Biochemist: The target is a SnoaL-like domain-containing protein from Acinetobacter: MPTEIIGDSYLGKEILQQIQDWDQAVINKDIDQITDHCAEDVSMFDVSSQMNGIEEYKTEWYKFSPYFNENMMISRKDIKVYTSDDLAIVHCFSKVEHKALVGKIKMPWCRTTICMKKEDQNWRLIHQHISMPINLADGKAIVLKDEPKLKLLG

The starting design is a 94-residue minibinder: GAHEEAIAILEGLAEAVGDFDPDLGRQLQETAEIVQNSEAGDEVASNEAIRRLKPVIRALRPDLGISNYAVAIYFRQIILQIIRVIRLLLEAQQ

Predicted starting complex, target first:
Amino acid sequence: MPTEIIGDSYLGKEILQQIQDWDQAVINKDIDQITDHCAEDVSMFDVSSQMNGIEEYKTEWYKFSPYFNENMMISRKDIKVYTSDDLAIVHCFSKVEHKALVGKIKMPWCRTTICMKKEDQNWRLIHQHISMPINLADGKAIVLKDEPKLKLLG
Amino acid sequence: GAHEEAIAILEGLAEAVGDFDPDLGRQLQETAEIVQNSEAGDEVASNEAIRRLKPVIRALRPDLGISNYAVAIYFRQIILQIIRVIRLLLEAQQ
Repeated sequence: MPTEIIGDSYLGKEILQQIQDWDQAVINKDIDQITDHCAEDVSMFDVSSQMNGIEEYKTEWYKFSPYFNENMMISRKDIKVYTSDDLAIVHCFSKVEHKALVGKIKMPWCRTTICMKKEDQNWRLIHQHISMPINLADGKAIVLKDEPKLKLLG
Repeated sequence: GAHEEAIAILEGLAEAVGDFDPDLGRQLQETAEIVQNSEAGDEVASNEAIRRLKPVIRALRPDLGISNYAVAIYFRQIILQIIRVIRLLLEAQQ
């Protein structure tokens, strides 16, 4: 799926590179690099949790870094980047999966919004929102497999 | 068919789970070998594989009060795939 940059294309490329570097730091379990890409007051609305500030973010990554390694993949699709001066908003679908399961198990896509601000010539994560859609009738998650579109229920 | 699909899922799960829990990875690999070394519809092999998968499901249900999205989604999907293997093995007996 094509990436769309709205705004300065140079800034958009910097943002995309920063996200790639963050994803690689996650795969490498490099908590210092993960947090170096974050603002001091970063916030995150995760699928089932919320974190405020870099210290809560570090604590979460220490808990869960053992589940990442070179056999894990972070995939992103339908990436749209909006840039204005020192602010950027990115939204995409994202997926985490193990290479051994690719083609055998369909892991779900999450909806992801990433907000970044340029500080001291570096783009830093200031907010990330990751969600799965829910069925309002029963509160259960709607699993986005191959086509991450919501279908209207009759 | 269902027999071949069950083997493929088990082999992938053995590798993926083995990255964070080598003992559970070995249990899944041994289960895959039992199924792989049997013919489709072999009730003895299928029932033995199912018997081995139940403790793996129990071991993979961590008590998570707050969880990272990747960990929460990953464990849930792993458990669902083990349940799918059980269904495929039962289907292959038919």

Where does it sit?

Structural biologist: Binder helices 1 and 4 cover a largely nonpolar site, including the target's helical Phe64 and Tyr67 and its loop residues Leu101, Met107 and Pro108. All structures and outcomes here are computed predictions, with no lab measurement behind them.

Biochemist: Would the binder edit A70V disrupt binding?

Structural biologist: No, predicted binding looks undisturbed. Ala70, on helix 4, rests against target Phe68 and Val96. Valine finds no steady partner, and binder Ser67 loses a backbone hydrogen bond to target Ser49, apparently at little cost. The start remains the current lead.

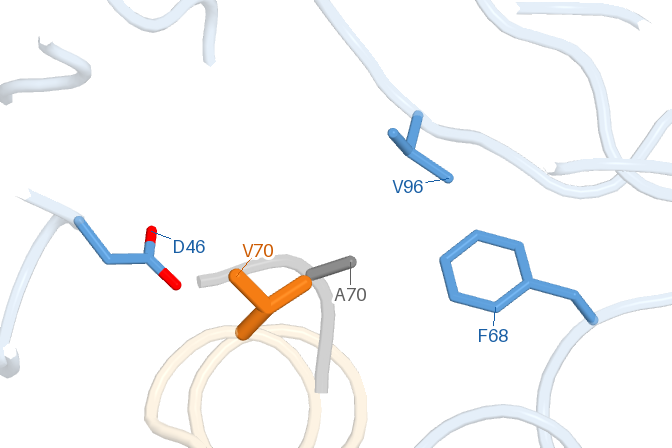
A70V near target Asp46, Phe68 and Val96, with the old side chain gray, the new one orange and target residues blue. Here and below, any dashes link polar atoms that lie close in one sampled model; the text goes by what most predictions agree on, which may be fewer bonds.

Biochemist: Good or bad for binding: A70M?

Structural biologist: Good, in the prediction. Methionine keeps target Val96 and trades Phe68 for Ser94 and Lys95, while binder Tyr69 leaves target Val47. A long, flexible side chain probably reaches surface that short, branched valine cannot. This becomes the current lead.

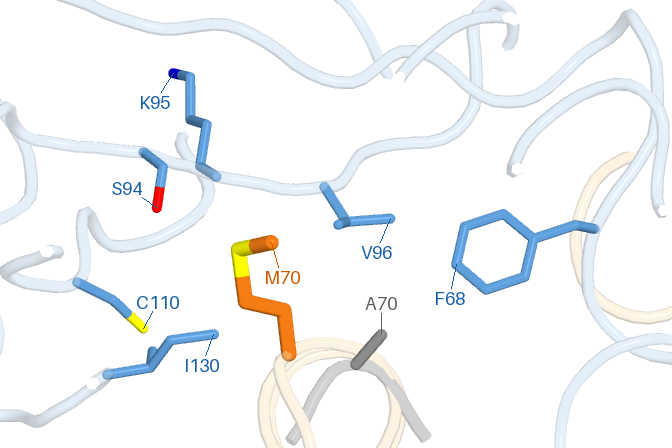
A70M among target Phe68, Ser94, Lys95 and Val96.

Biochemist: True or false: A16G/Q77W and the current lead bind about equally?

Structural biologist: False; the variant is predicted to bind worse. Ala16 on helix 1 touches target His98 and Leu101, and Gln77 on helix 4 touches target Met107 and Pro108. After the edits, the binder cannot be placed reliably. Glycine may loosen its helix, or tryptophan may crowd the target loop, but their effects cannot be separated.

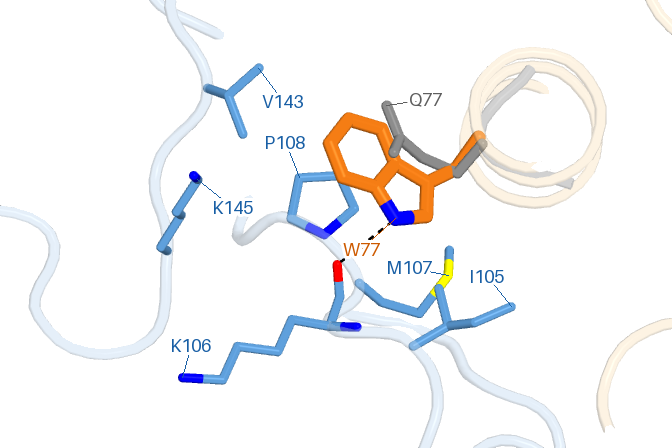
Q77W beside target Ile105, Met107 and Pro108.

Biochemist: Does D63R make the binder less sticky?

Structural biologist: No, it is modelled as about equally sticky. Asp63, on helix 3, has no steady target contact, and arginine only grazes target Tyr67. Binder Tyr69 regains target Val47 while binder Met70 loses target Ser94. The current lead stands.

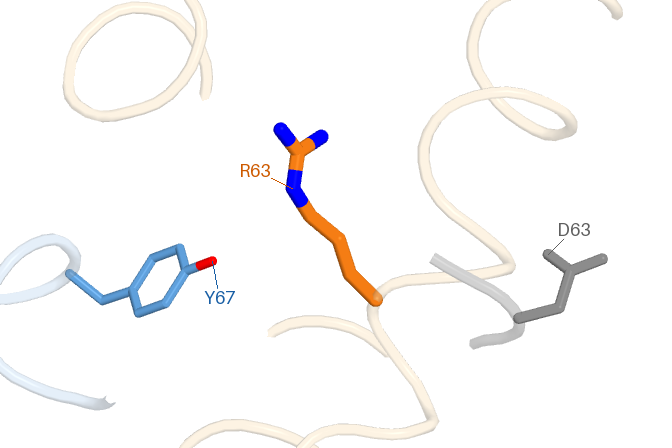
D63R near target Tyr67, with the old binder laid onto the new pose.

Biochemist: Does I73E improve on the current lead?

Structural biologist: No, predicted binding declines. Ile73, on helix 4, nestles among target Val47, Pro108, Cys110 and Met132. With glutamate, no trustworthy arrangement emerges. Burying a charge among those nonpolar neighbours may be costly in this version of the binder.

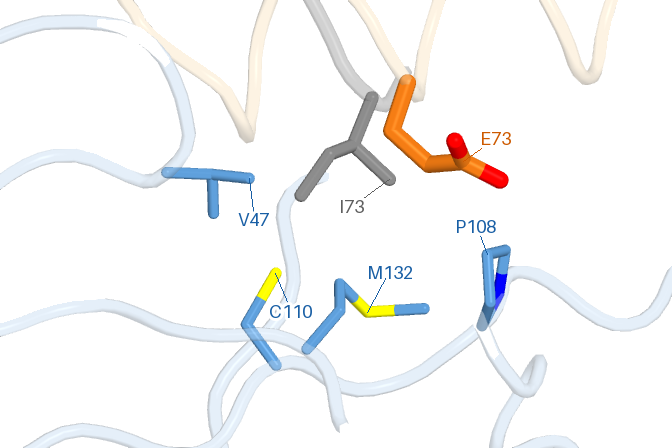
I73E among target Val47, Pro108, Cys110 and Met132.

Biochemist: Would A8S disrupt binding?

Structural biologist: No, binding is expected to hold about level. Ala8, on helix 1, brushes target Lys104, and serine makes a backbone hydrogen bond with it. Contacts shift elsewhere too, with binder Met70 exchanging target Ser94 and Lys95 for Trp22 and Phe68. The edit is set aside.

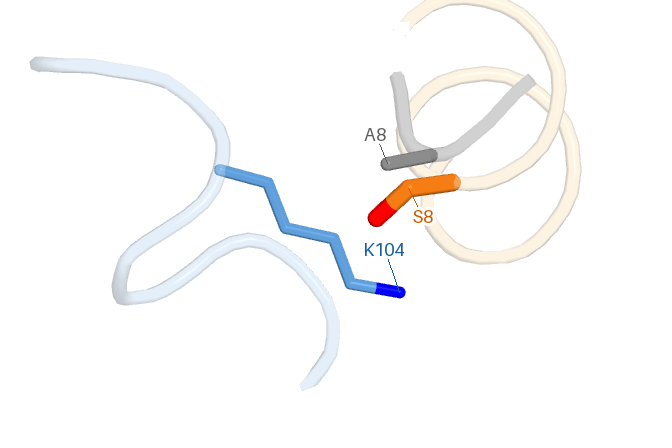
A8S beside target Lys104.

Biochemist: Is F20Y good or bad for binding?

Structural biologist: Neither, by prediction. Both rings lean from helix 1 onto target Tyr67, and the added hydroxyl finds no new partner. The binder keeps Phe20.

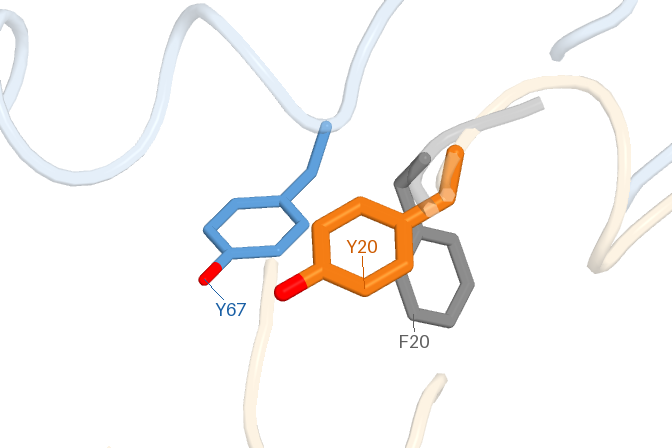
F20Y beside target Tyr67.

Biochemist: Q77A binds about as well as the current lead: true or false?

Structural biologist: False; its computed binding is worse. Alanine keeps target Met107 but loses Pro108, which suggests that glutamine's length helps cover this loop. Contacts also shift at binder Tyr69 and Met70. The binder keeps Gln77.

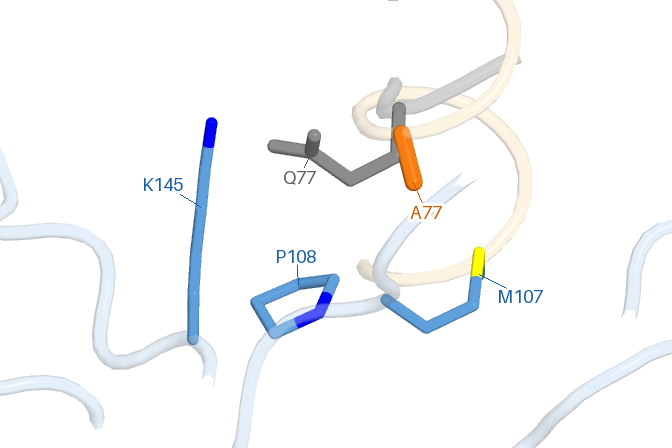
Q77A near target Met107, Pro108 and Lys145.

Biochemist: With F75I, is the binder less sticky?

Structural biologist: No, it is predicted to be stickier. Either side chain on helix 4 meets target Tyr67. With isoleucine, binder Tyr69 gains target Val47 and Cys110, while binder Met70 leaves target Ser94 and Lys95. The smaller residue may let the helix settle differently. F75I joins the current lead.

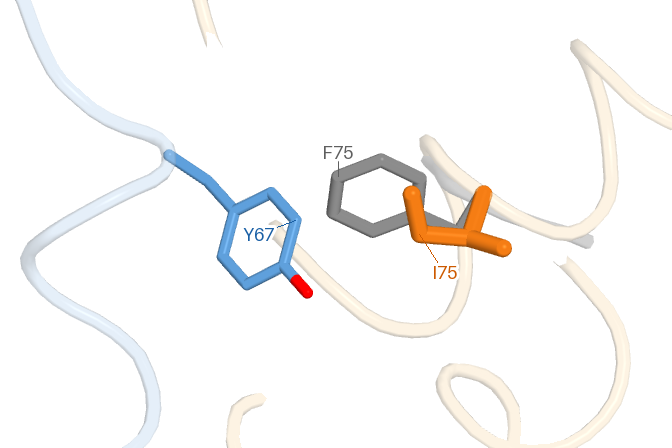
F75I beside target Tyr67.

Biochemist: Does Y69R improve binding?

Structural biologist: No, predicted binding is on a par. Tyr69, on helix 4, contacts target Val47, Cys110 and Ile130, with a backbone hydrogen bond to target Asp46. Arginine instead lies against that aspartate and forms a salt bridge, perhaps offsetting the lost nonpolar packing. Tyrosine stays.

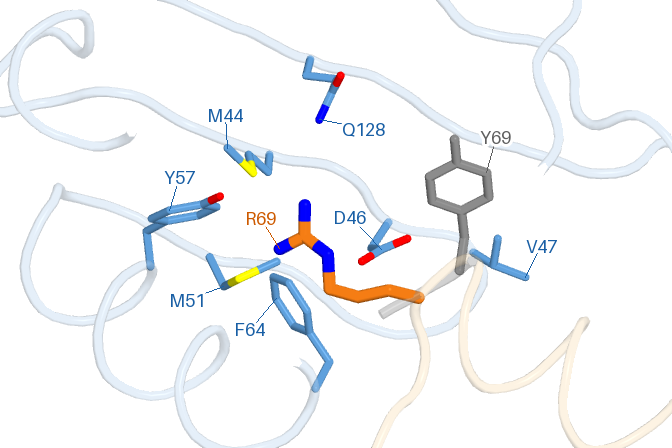
Y69R near target Asp46, Val47 and Phe64.

Biochemist: Would D63R disrupt binding now that the binder carries Ile75?

Structural biologist: No, it enhances predicted binding and joins the current lead. Here both aspartate and arginine hydrogen-bond to target Tyr67, so that bond alone does not explain it. Binder Met70 gains target Ser94, Lys95 and Cys110, while binder Val71 loses target Phe64. Since D63R is neutral without F75I, its benefit seems to depend on that edit.

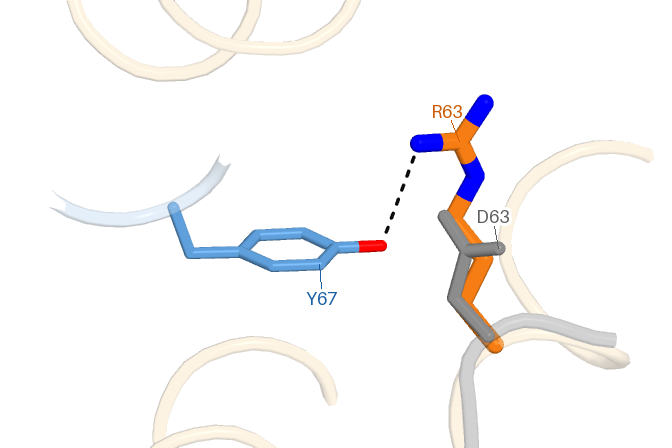
D63R beside target Tyr67.

Biochemist: And I73E on this background, good or bad?

Structural biologist: Good, according to the prediction, and it is carried forward. Glutamate keeps target Pro108 and swaps Met132 for Met107. Binder Gln77 gains target Ile105, and binder Gln81 hydrogen-bonds to the backbone of target Lys104, though binder Glu15 loses target His98. With F75I and D63R present, position 73 already lacks contact with target Val47 and Cys110, so it may be less buried and more tolerant of charge.

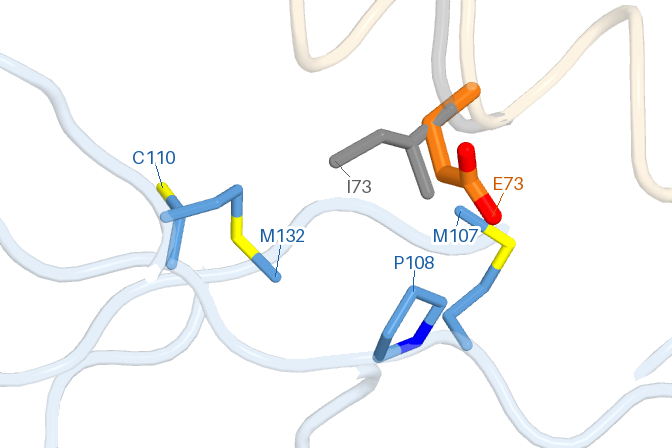
I73E near target Met107, Pro108 and Met132.

Biochemist: True or false: Y74I leaves binding about the same?

Structural biologist: False; predicted binding is far worse. Tyr74, on helix 4, touches target Met72, His98 and Met107, and isoleucine exchanges His98 for Val96. Hydrogen bonds from binder Asp19 to target Asn69 and from binder Gln81 to target Lys104 also vanish. The ring probably helps seat both helices, and it stays.

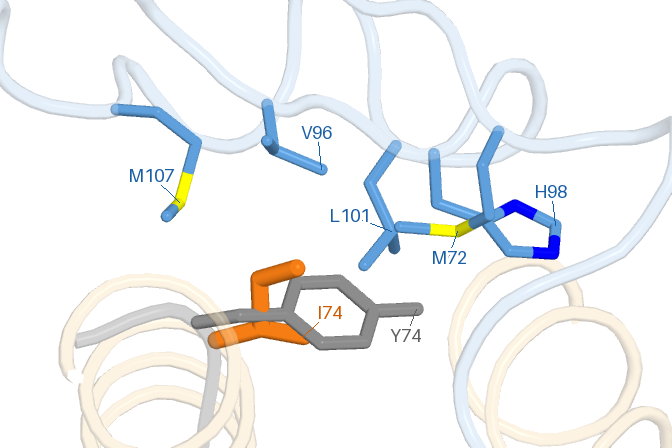
Y74I among target Met72, Val96, His98 and Met107.

Biochemist: Does V71Y make the binder less sticky?

Structural biologist: Yes, far less sticky as modelled. Val71, on helix 4, fits against target Tyr67 and Phe68, whereas tyrosine meets target Phe64 and Phe68. Binder Gln77 and Gln81 lose their holds on target Ile105 and Lys104, suggesting that the bulky ring displaces the helix. Valine stays.

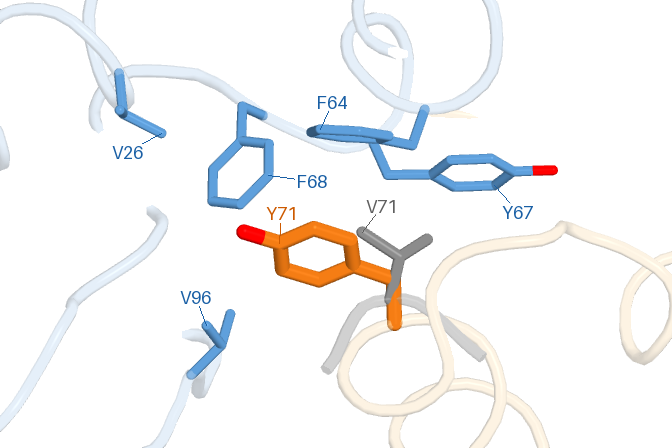
V71Y among target Phe64, Tyr67 and Phe68.

Biochemist: Compared with the current lead, does E15W improve binding?

Structural biologist: No, computed binding declines, so the edit is dropped. Glu15, on helix 1, touches target Ala100, and tryptophan adds target Asn71 and His98. These broader contacts do not explain the decline.

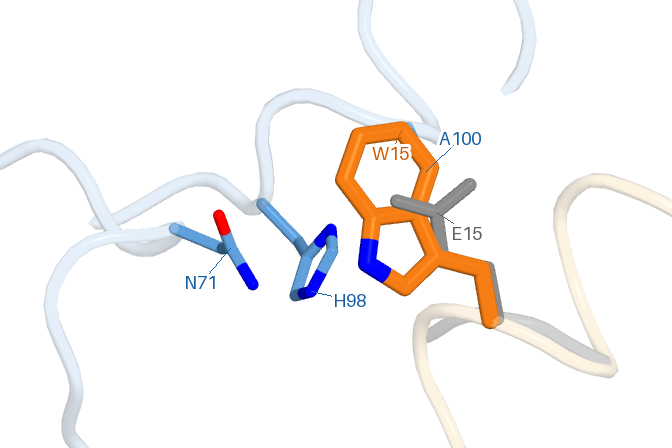
E15W near target Asn71, His98 and Ala100.

Biochemist: Would A8S/E73Y disrupt binding?

Structural biologist: No, the pair enhances predicted binding and is kept. Binder position 8 still only skims target Lys104. Binder Tyr73 retains target Met107 and Pro108 and adds Val143. In the binder's loop, Ser67 moves its hydrogen bonds from target Ser49 and Glu60 to Ser48 and Lys63, while binder Asn68 leaves target Phe64 and bonds to Glu60. A ring plausibly suits the nonpolar patch, but neither edit is isolated on this background.

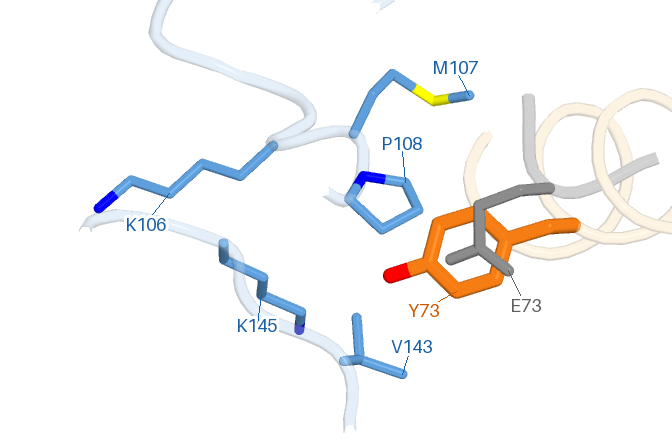
E73Y near target Met107, Pro108 and Val143.

Biochemist: Which design is best overall?

Structural biologist: That last variant, carrying A8S/D63R/A70M/I73Y/F75I, is predicted to bind far better than the start: GAHEEAISILEGLAEAVGDFDPDLGRQLQETAEIVQNSEAGDEVASNEAIRRLKPVIRALRPRLGISNYMVAYYIRQIILQIIRVIRLLLEAQQ

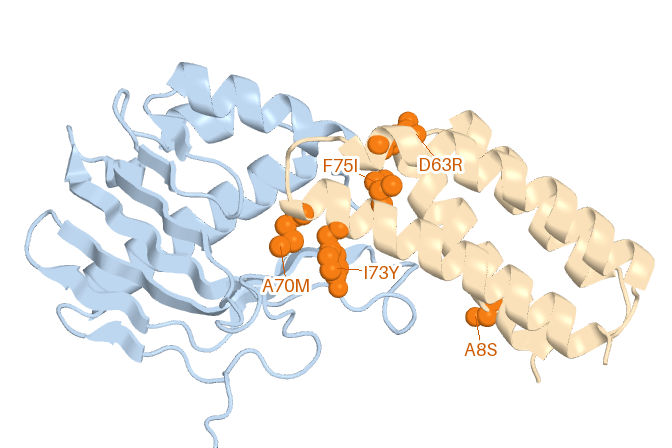
The final complex, with the target pale blue, the binder pale orange and side chains that differ from the start as orange spheres.

Biochemist: So what does this target want from a binder?

Structural biologist: The predictions favor a mostly nonpolar face on helix 4: flexible Met70, compact Val71, aromatic Tyr74, and isoleucine over phenylalanine at 75. In the best design, binder Tyr73, Gln77 and Gln81 line the target loop from Lys104 to Pro108, while binder Phe20 and Arg63 meet target Tyr67. On helix 1, Ala16 rests on target His98 and Leu101, and binder Asp19 hydrogen-bonds to target Asn69, Asn71 and His98. The binder tolerates tyrosine at 20 and arginine at 69.

The predictions disfavor tyrosine at 71, isoleucine at 74, alanine at 77, tryptophan at 15 and the A16G/Q77W pair. They favor arginine at 63 and glutamate at 73 only on some backgrounds, so those charges are best judged together with the rest of the interface.